Target, Cas2 from Gammaproteobacteria: MATYLVMYDLVKHKDYNRLIEQIKTYPKWARPLESVWIIVCDQSSAEVRDHLMKFIDADDKLLVVKSGNYGAWKGITTTVSDWMKNNL

Starting nanobody: QVQLVESGGGLVQPGGSLRLSCAASGFTFSSYGMNWYRQVPGQGLEWVTSISSYGGTNYADSVKGRFTVSRDNPKSTVSLQMNSLKPEDTGVYYCMAFSGDKSDKEHWGQGTQVTVSS

The predicted pose of the binder on its target:
């Protein structure tokens, strides 16, 4: 299992429920920021990108980066913070 | 008290089929993603498949096309149909419930043994 940051910029004010639904098909996840998710899965970063890019438009941006196993943050809910402490 | 109970494991020959079931209680089942993992002898815990609260599915490459996950929200069950079983599918299969919207915690069942052998 590896932990990835999944980050996006959606250019148009579209309903992005398609993308969110696909992110939630990974076994574990959290949403620390509006456009940033953290997922845990067995796939590579390229496999995650190839999966999720099917659910955004051609002018949208998507970035998938493997976690370095720690981080620092401010203003994130207790539930998401506790999850990140155990899963980054 | 969250409880997950797997059933349906057993001994099967290569090429055979089994259907696993996981019965859930103690939480709002329809709001949780459900997952199958397996513990393979001599290896670590391996993710097999997930089904989201919305019904979306995701599969490990090793099981795509052979395994099908489904859920029955009224009955609070998730099922795993395993076809074309191979010896390397041998292991203890666990269901796991998770929702990033509800909790930071994973809820695990006790496991059910699947053995694929001549």
């Amino acid at each position: 299992m590896a932990t990835y940051l999944v980050m996006y910029d959606l250019v148009k004010h579209k309903d992005y429920n398609r993308l969110i639904e696909q992110i939630k098909t990974y076994p574990k996840w959290a949403r620390p920021l509006e456009s940033v998710w953290i997922i845990v899965c067995d796939q590579s970063s390229a496999e995650v990108r190839d999966h999720l890019m099917k659910f955004i438009d051609a002018d949208d941006k998507l970035l998938v980066v493997k976690s370095g196993n720690y981080g620092a943050w401010k203003g994130i809910t207790t539930t998401v913070s506790d999850w990140m402490k155990n899963n980054l | 008290q969250v409880q997950l109970v797997e059933s349906g494991g057993g001994l099967v020959q290569p090429g055979g089929s089994l259907r696993l079931s996981c019965a859930a209680s103690g939480f709002t089942f329809s709001s949780y993603g459900m997952n199958w993992y397996r513990q393979v002898p001599g290896q670590g815990l391996e993710w097999v498949t997930s089904i989201s609260s919305y019904g979306g599915t995701n599969y490990a490459d090793s099981v795509k096309g052979r395994f099908t996950v489904s859920r029955d929200n009224p009955k609070s069950t998730v099922s795993l149909q395993m076809n074309s079983l191979k010896p390397e599918d041998t292991g203890v299969y666990y269901c796991m419930a998770f929702s990033g919207d509800k909790s930071d915690k994973e809820h695990w069942g006790q496991g059910t043994q699947v053995t694929v052998s001549s």

The site spans a target helix bearing Glu21, Lys24 and Thr25, a loop at Pro27, a strand bearing Lys28 and Trp29, and a second helix bearing Trp83. The binder's CDR2 faces the first helix and its CDR3 covers the strand. Numbering is sequential along each chain, not by antibody convention.

All structures and binding outcomes here are computed, not measured. Each design edits the incumbent, the best binder so far, and is compared with it.

## Design 1

How does the binder fare with threonine in place of Ser50?

Prediction: It probably outperforms the start. In CDR2, serine only grazes target Thr25, Tyr26 and Pro27, whereas threonine packs against Thr25, plausibly through its extra methyl group. This becomes the incumbent.

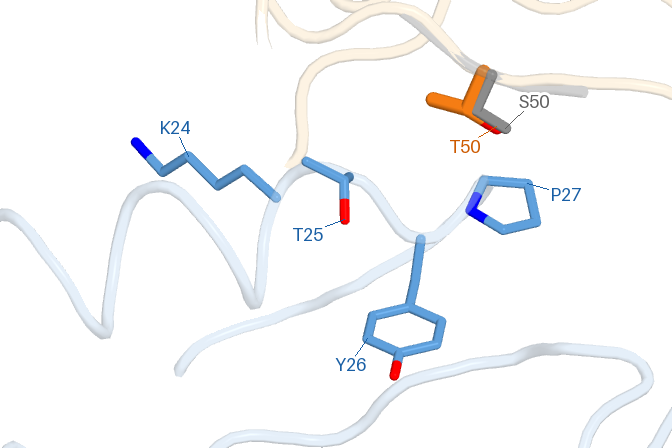
Threonine in place of Ser50 near target Thr25 and Pro27, with the old side chain gray, the new orange and the target blue. These views use one predicted model apiece and draw its polar contacts as dashes; the discussion ignores those that don't recur across predictions.

## Design 2

Consider asparagine in place of Tyr54 and methionine in place of Phe98. Is binding raised, lowered or preserved?

Prediction: Lowered sharply, with no reliable pose. Tyr54 in CDR2 lies against target Glu21, and Phe98 in CDR3 against Lys28, Trp29 and Trp83. Both rings go together, so neither edit can be singled out.

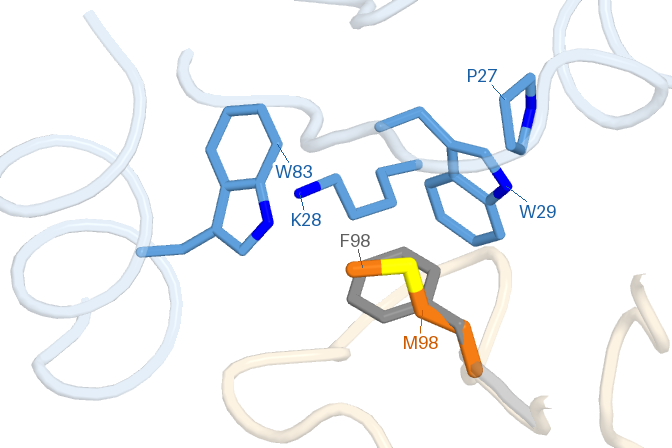
Methionine in place of Phe98, overlaid on the incumbent's pose near target Lys28, Trp29 and Trp83.

## Design 3

Is aspartate in place of Ser52 enhancing, neutral or detrimental?

Prediction: Detrimental. This CDR2 serine rests on target Thr25, while aspartate hydrogen-bonds to Gln22 in a different pose. The new bond apparently does not make up for the rearrangement.

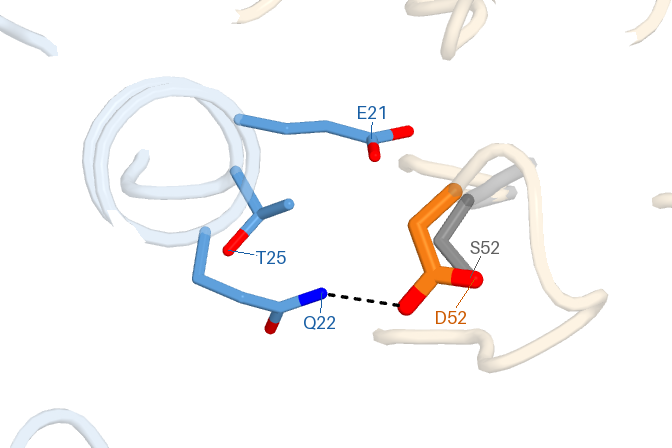
Aspartate in place of Ser52 near target Gln22 and Thr25, with the old binder overlaid on the new pose.

## Design 4

How would binding shift with isoleucine in place of Phe98?

Prediction: It would likely weaken greatly, and no dependable pose emerges. Isoleucine is also hydrophobic, which suggests that packing against target Lys28, Trp29 and Trp83 depends on phenylalanine's flat shape.

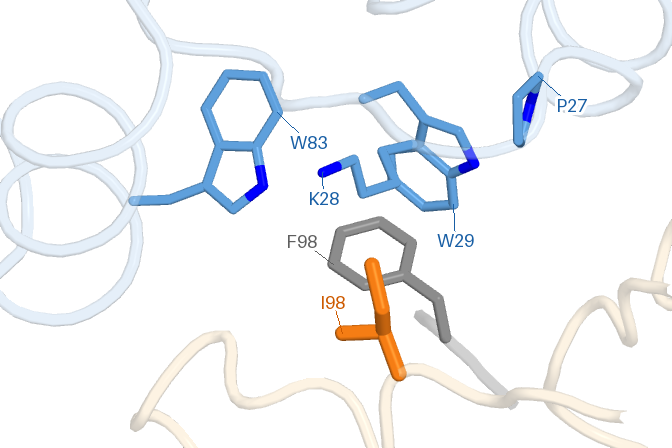
Isoleucine in place of Phe98, overlaid on the incumbent's pose near target Lys28, Trp29 and Trp83.

## Design 5

What's the verdict on glutamine in place of Ser52 and histidine in place of Thr57?

Prediction: Very unfavourable, with the pose left uncertain. Both original CDR2 residues sit by target Thr25, though Thr57 hardly reaches it. Either larger replacement might crowd the helix.

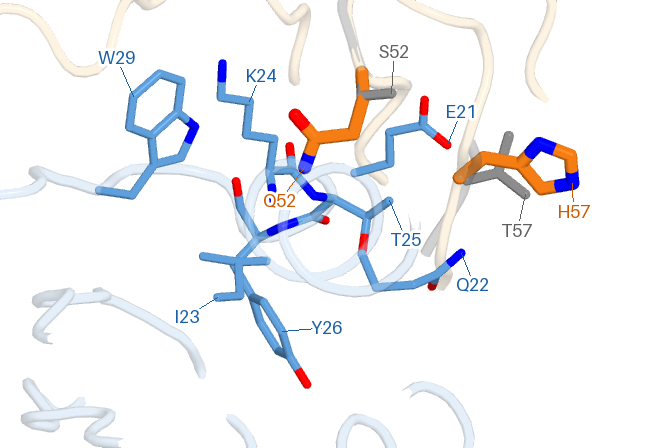
Glutamine in place of Ser52 and histidine in place of Thr57, overlaid on the incumbent's pose near target Thr25.

## Design 6

How does alanine in place of Gly100 compare with the incumbent?

Prediction: It probably falls far short. This CDR3 glycine just brushes target Trp29 and Thr79. Alanine packs against Trp29 and Ala30, but the binder's Asp101 loses its salt bridge to target Lys24, and contacts with target Met1 and Glu21 vanish. Even a methyl group may displace the loop.

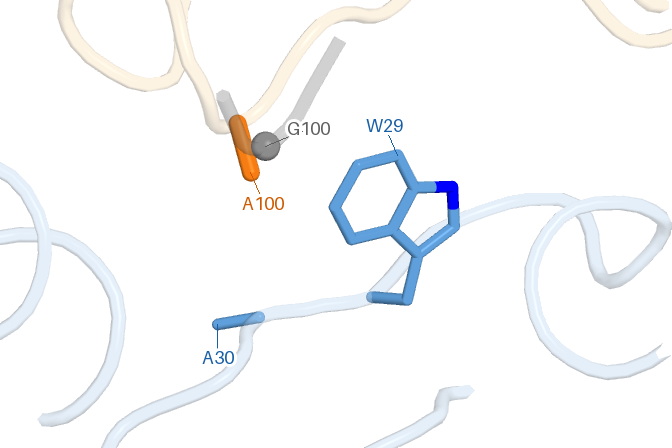
Alanine in place of Gly100 near target Trp29 and Ala30.

## Design 7

Consider tryptophan in place of Phe98. Does binding rise, fall or hold?

Prediction: It falls. Tryptophan keeps the packing on target Lys28, Trp29 and Trp83 and adds a hydrogen bond to Trp29's backbone. The binder's Asn35 also bonds to target Pro27's backbone, while its Asp104 leaves target Asp82. These contacts do not explain the decline.

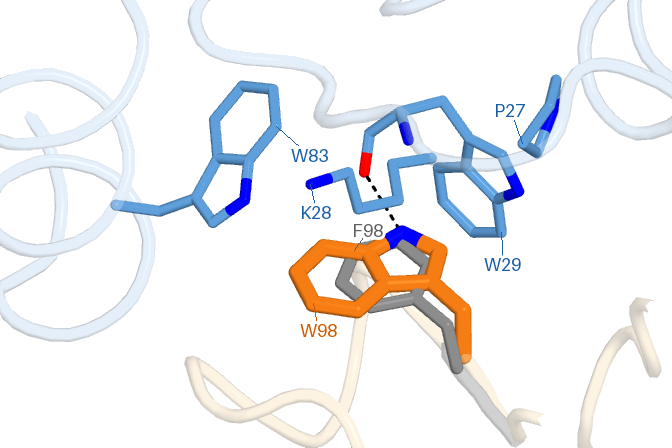
Tryptophan in place of Phe98 near target Lys28, Trp29 and Trp83.

## Design 8

Would you class glutamate in place of Gly100 as enhancing, neutral or detrimental?

Prediction: Strongly detrimental, with no trustworthy pose. As with alanine, the loop may be unable to accommodate a side chain beside target Trp29.

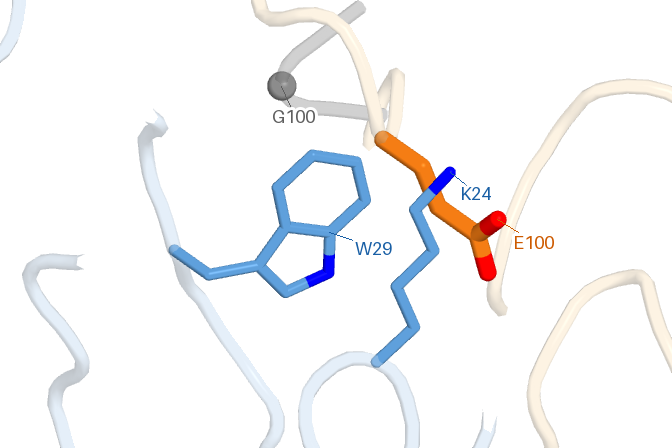
Glutamate in place of Gly100, overlaid on the incumbent's pose near target Lys24 and Trp29.

## Design 9

How would binding change with serine in place of Asp101?

Prediction: It would likely weaken greatly. This CDR3 aspartate pairs with target Lys24 and leans on Trp29. Short, uncharged serine forfeits the salt bridge and scarcely reaches Trp29, and the binder's Trp47 leaves target Met1. The charge pair seems to anchor the loop.

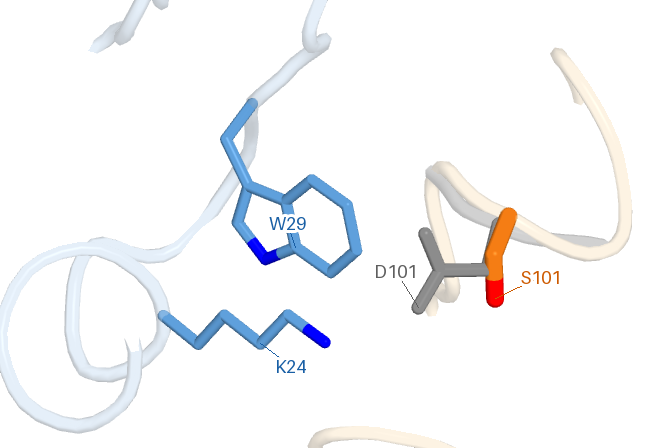
Serine in place of Asp101 near target Lys24 and Trp29.

## Design 10

What's the verdict on leucine in place of Asp104?

Prediction: Favourable, with improved binding. This CDR3 aspartate touches target Thr79, Asp82 and Trp83, putting two negative charges close together. Leucine packs against Ala30 and Trp83, probably gaining from both nonpolar contact and relief of repulsion. This becomes the incumbent.

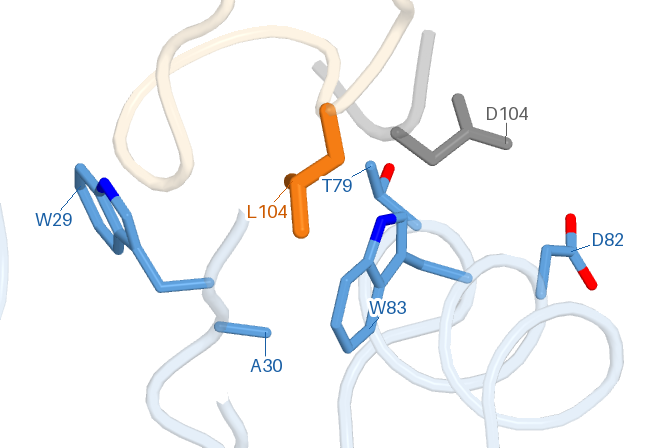
Leucine in place of Asp104 near target Ala30, Asp82 and Trp83.

## Design 11

How does the binder fare with tyrosine in place of Phe98 and leucine in place of Gly100?

Prediction: It probably does far worse. Tyrosine hydrogen-bonds to target Trp83 and the backbone of Trp29, and leucine packs on Trp29, Ala30, Thr79 and Trp83. Yet the binder's Asp101 loses target Lys24 and Trp29, and its Met96 loses Lys28. This echoes alanine at 100, though either edit could be responsible.

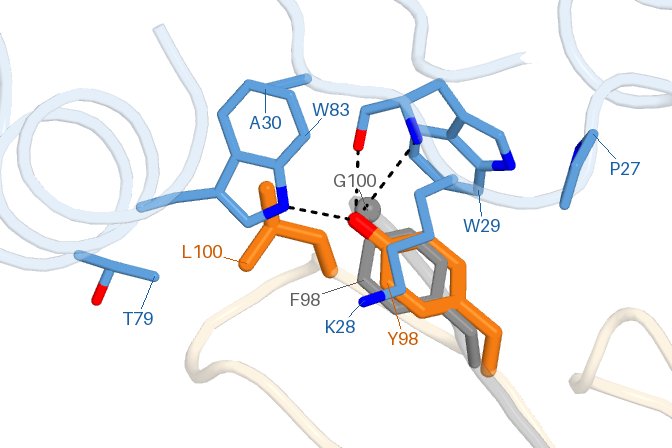
Tyrosine in place of Phe98 and leucine in place of Gly100 near target Trp29 and Trp83.

## Design 12

Consider lysine in place of Tyr54 and glutamate in place of Ser99. Is binding raised, lowered or preserved?

Prediction: Raised. Lysine only skims target Glu21, where tyrosine packed, and glutamate makes no lasting contact, where serine grazed Trp29. Elsewhere, the binder's Leu104 gains target Thr79 and Val80, its Tyr37 gains Met1, and its Phe98 loses Trp83. The benefit may be indirect and cannot be assigned to either edit. Both carry forward in the new incumbent.

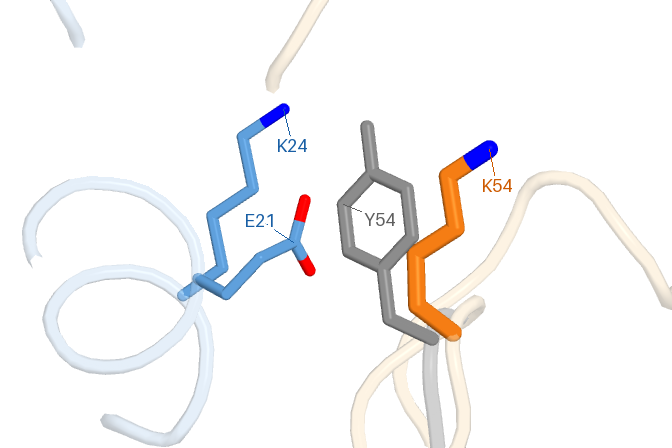
Lysine in place of Tyr54 near target Glu21 and Lys24.

## Design 13

Is tyrosine in place of Asp101 enhancing, neutral or detrimental?

Prediction: Strongly detrimental. Tyrosine still lies against target Trp29 but forms no salt bridge with Lys24, suggesting that packing cannot substitute for charge. The binder's Asn58 also loses its hydrogen bond to target Thr25's backbone.

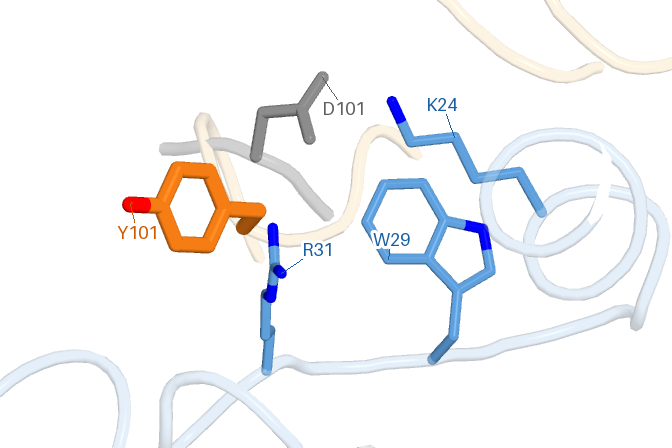
Tyrosine in place of Asp101 near target Lys24 and Trp29.

## Design 14

How would binding shift with methionine in place of Asn35?

Prediction: It would likely weaken greatly, leaving no credible pose. This CDR1 asparagine sits against target Pro27, where a longer, nonpolar side chain may not fit.

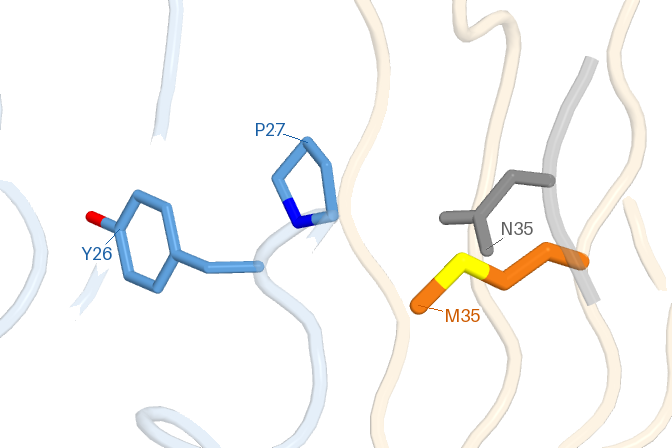
Methionine in place of Asn35, overlaid on the incumbent's pose near target Tyr26 and Pro27.

## Design 15

What's the verdict on proline in place of Ser103?

Prediction: Very unfavourable. Either residue only brushes target Thr79, but the binder's Asn35 loses target Pro27, and its Trp47 loses Gln43 and a backbone hydrogen bond to Asp42. Proline's rigid backbone may reshape CDR3 and tilt the binder.

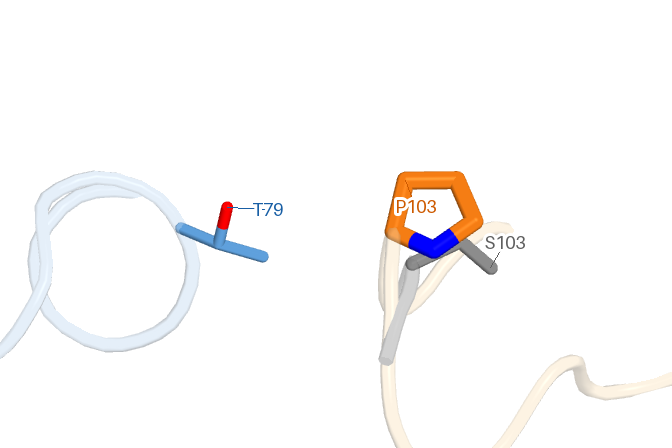
Proline in place of Ser103 near target Thr79.

## Design 16

How do asparagine in place of Asp101 and isoleucine in place of Leu104 compare with the incumbent?

Prediction: They probably fall far short. Asparagine keeps target Trp29 but loses the Lys24 salt bridge, while isoleucine keeps Thr79, Val80 and Trp83 but loses Ala30. The missing charge fits earlier results, though isoleucine may contribute.

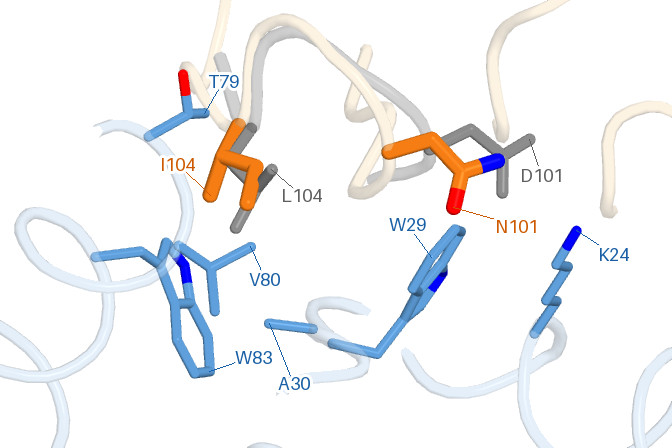
Asparagine in place of Asp101 and isoleucine in place of Leu104 near target Lys24, Ala30 and Trp83.

## Design 17

Consider aspartate in place of Asn58 and methionine in place of Ser103. Does binding rise, fall or hold?

Prediction: It falls steeply, and the pose is unresolved. Asn58 in CDR2 hydrogen-bonds to target Thr25's backbone, and aspartate lacks its amide donor. Methionine adds bulk near target Thr79, so the cause is ambiguous.

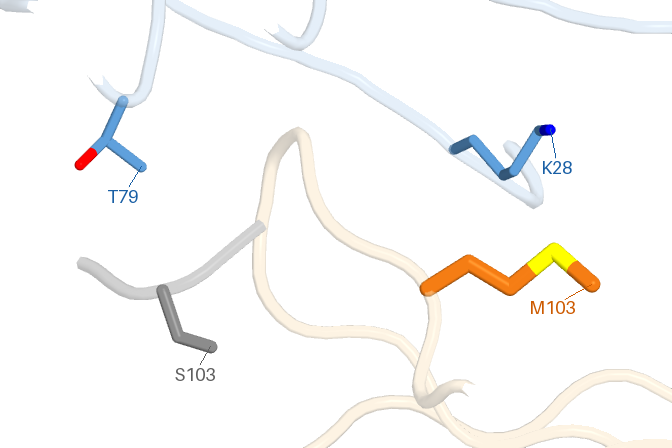
Methionine in place of Ser103, overlaid on the incumbent's pose near target Lys28 and Thr79.

## Design 18

Is aspartate in place of Gly100 enhancing, neutral or detrimental?

Prediction: Strongly detrimental. Unlike glycine, aspartate forms a salt bridge with target Lys24 and packs against Trp29. However, the binder's Asp101 loses Trp29 and its Asn58 loses the bond to target Thr25. Again, a side chain here seems to cost contacts elsewhere.

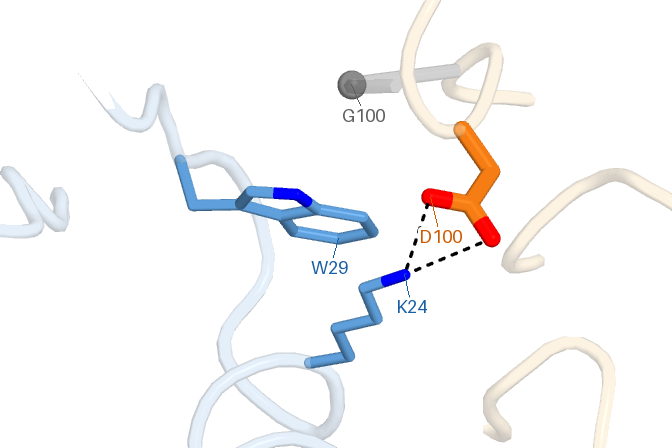
Aspartate in place of Gly100 near target Lys24 and Trp29.

## Design 19

How would binding shift with leucine in place of Asn58 and glutamine in place of Phe98?

Prediction: It would likely weaken greatly, with no convincing pose. Leucine's side chain cannot hydrogen-bond to target Thr25, and glutamine offers no ring to Lys28 and Trp29. Either loss might suffice.

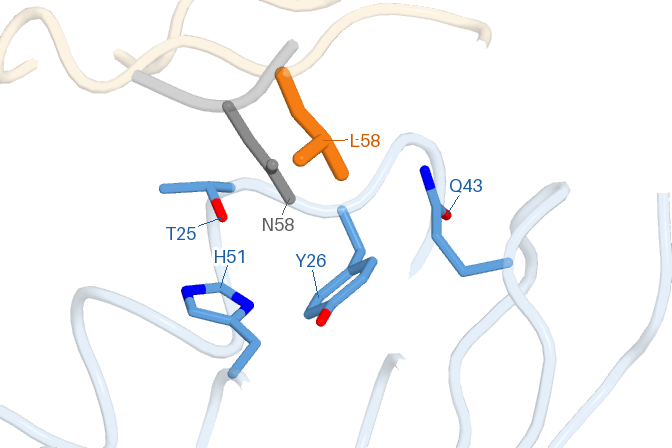
Leucine in place of Asn58, overlaid on the incumbent's pose near target Thr25 and Gln43.

## What the target wants

Design 12 is the overall best, carrying Thr50, Lys54, Glu99 and Leu104. Its modelled interface is confident, and it is predicted to bind far better than the start.

Final sequence: QVQLVESGGGLVQPGGSLRLSCAASGFTFSSYGMNWYRQVPGQGLEWVTTISSKGGTNYADSVKGRFTVSRDNPKSTVSLQMNSLKPEDTGVYYCMAFEGDKSLKEHWGQGTQVTVSS

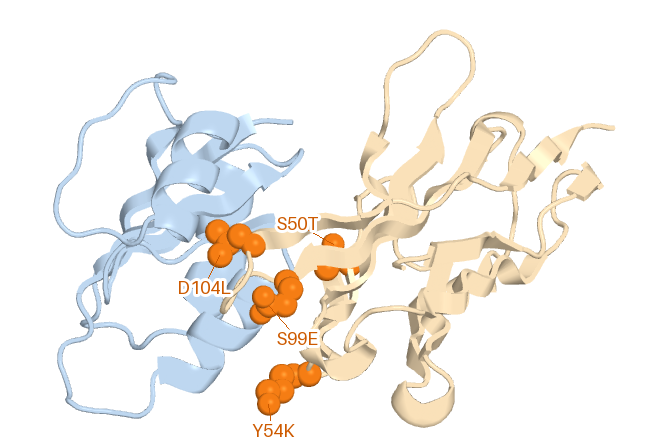
The final complex, with the target pale blue, the binder pale orange and side chains that differ from the start as orange spheres.

In CDR3, the predictions favor phenylalanine at 98 against target Lys28 and Trp29, glycine at 100, aspartate at 101 paired with target Lys24, and leucine at 104 on the patch formed by target Ala30, Thr79, Val80 and Trp83. Around target Thr25 and Pro27, they favor compact polar binder residues: Asn35, Thr50, Ser52 and Asn58, the last changed only in paired edits. Lys54 and Glu99 are supported only together. The binder's Tyr37, Trp47, Met96 and Glu106 also contact the target but are untested.

The predictions disfavor any side chain tried at binder position 100, loss of the charge at 101, an acid at 104 beside target Asp82, proline at 103, and larger residues at 35 or 52. An added hydrogen bond or salt bridge is no guarantee of improvement, especially when existing contacts are lost.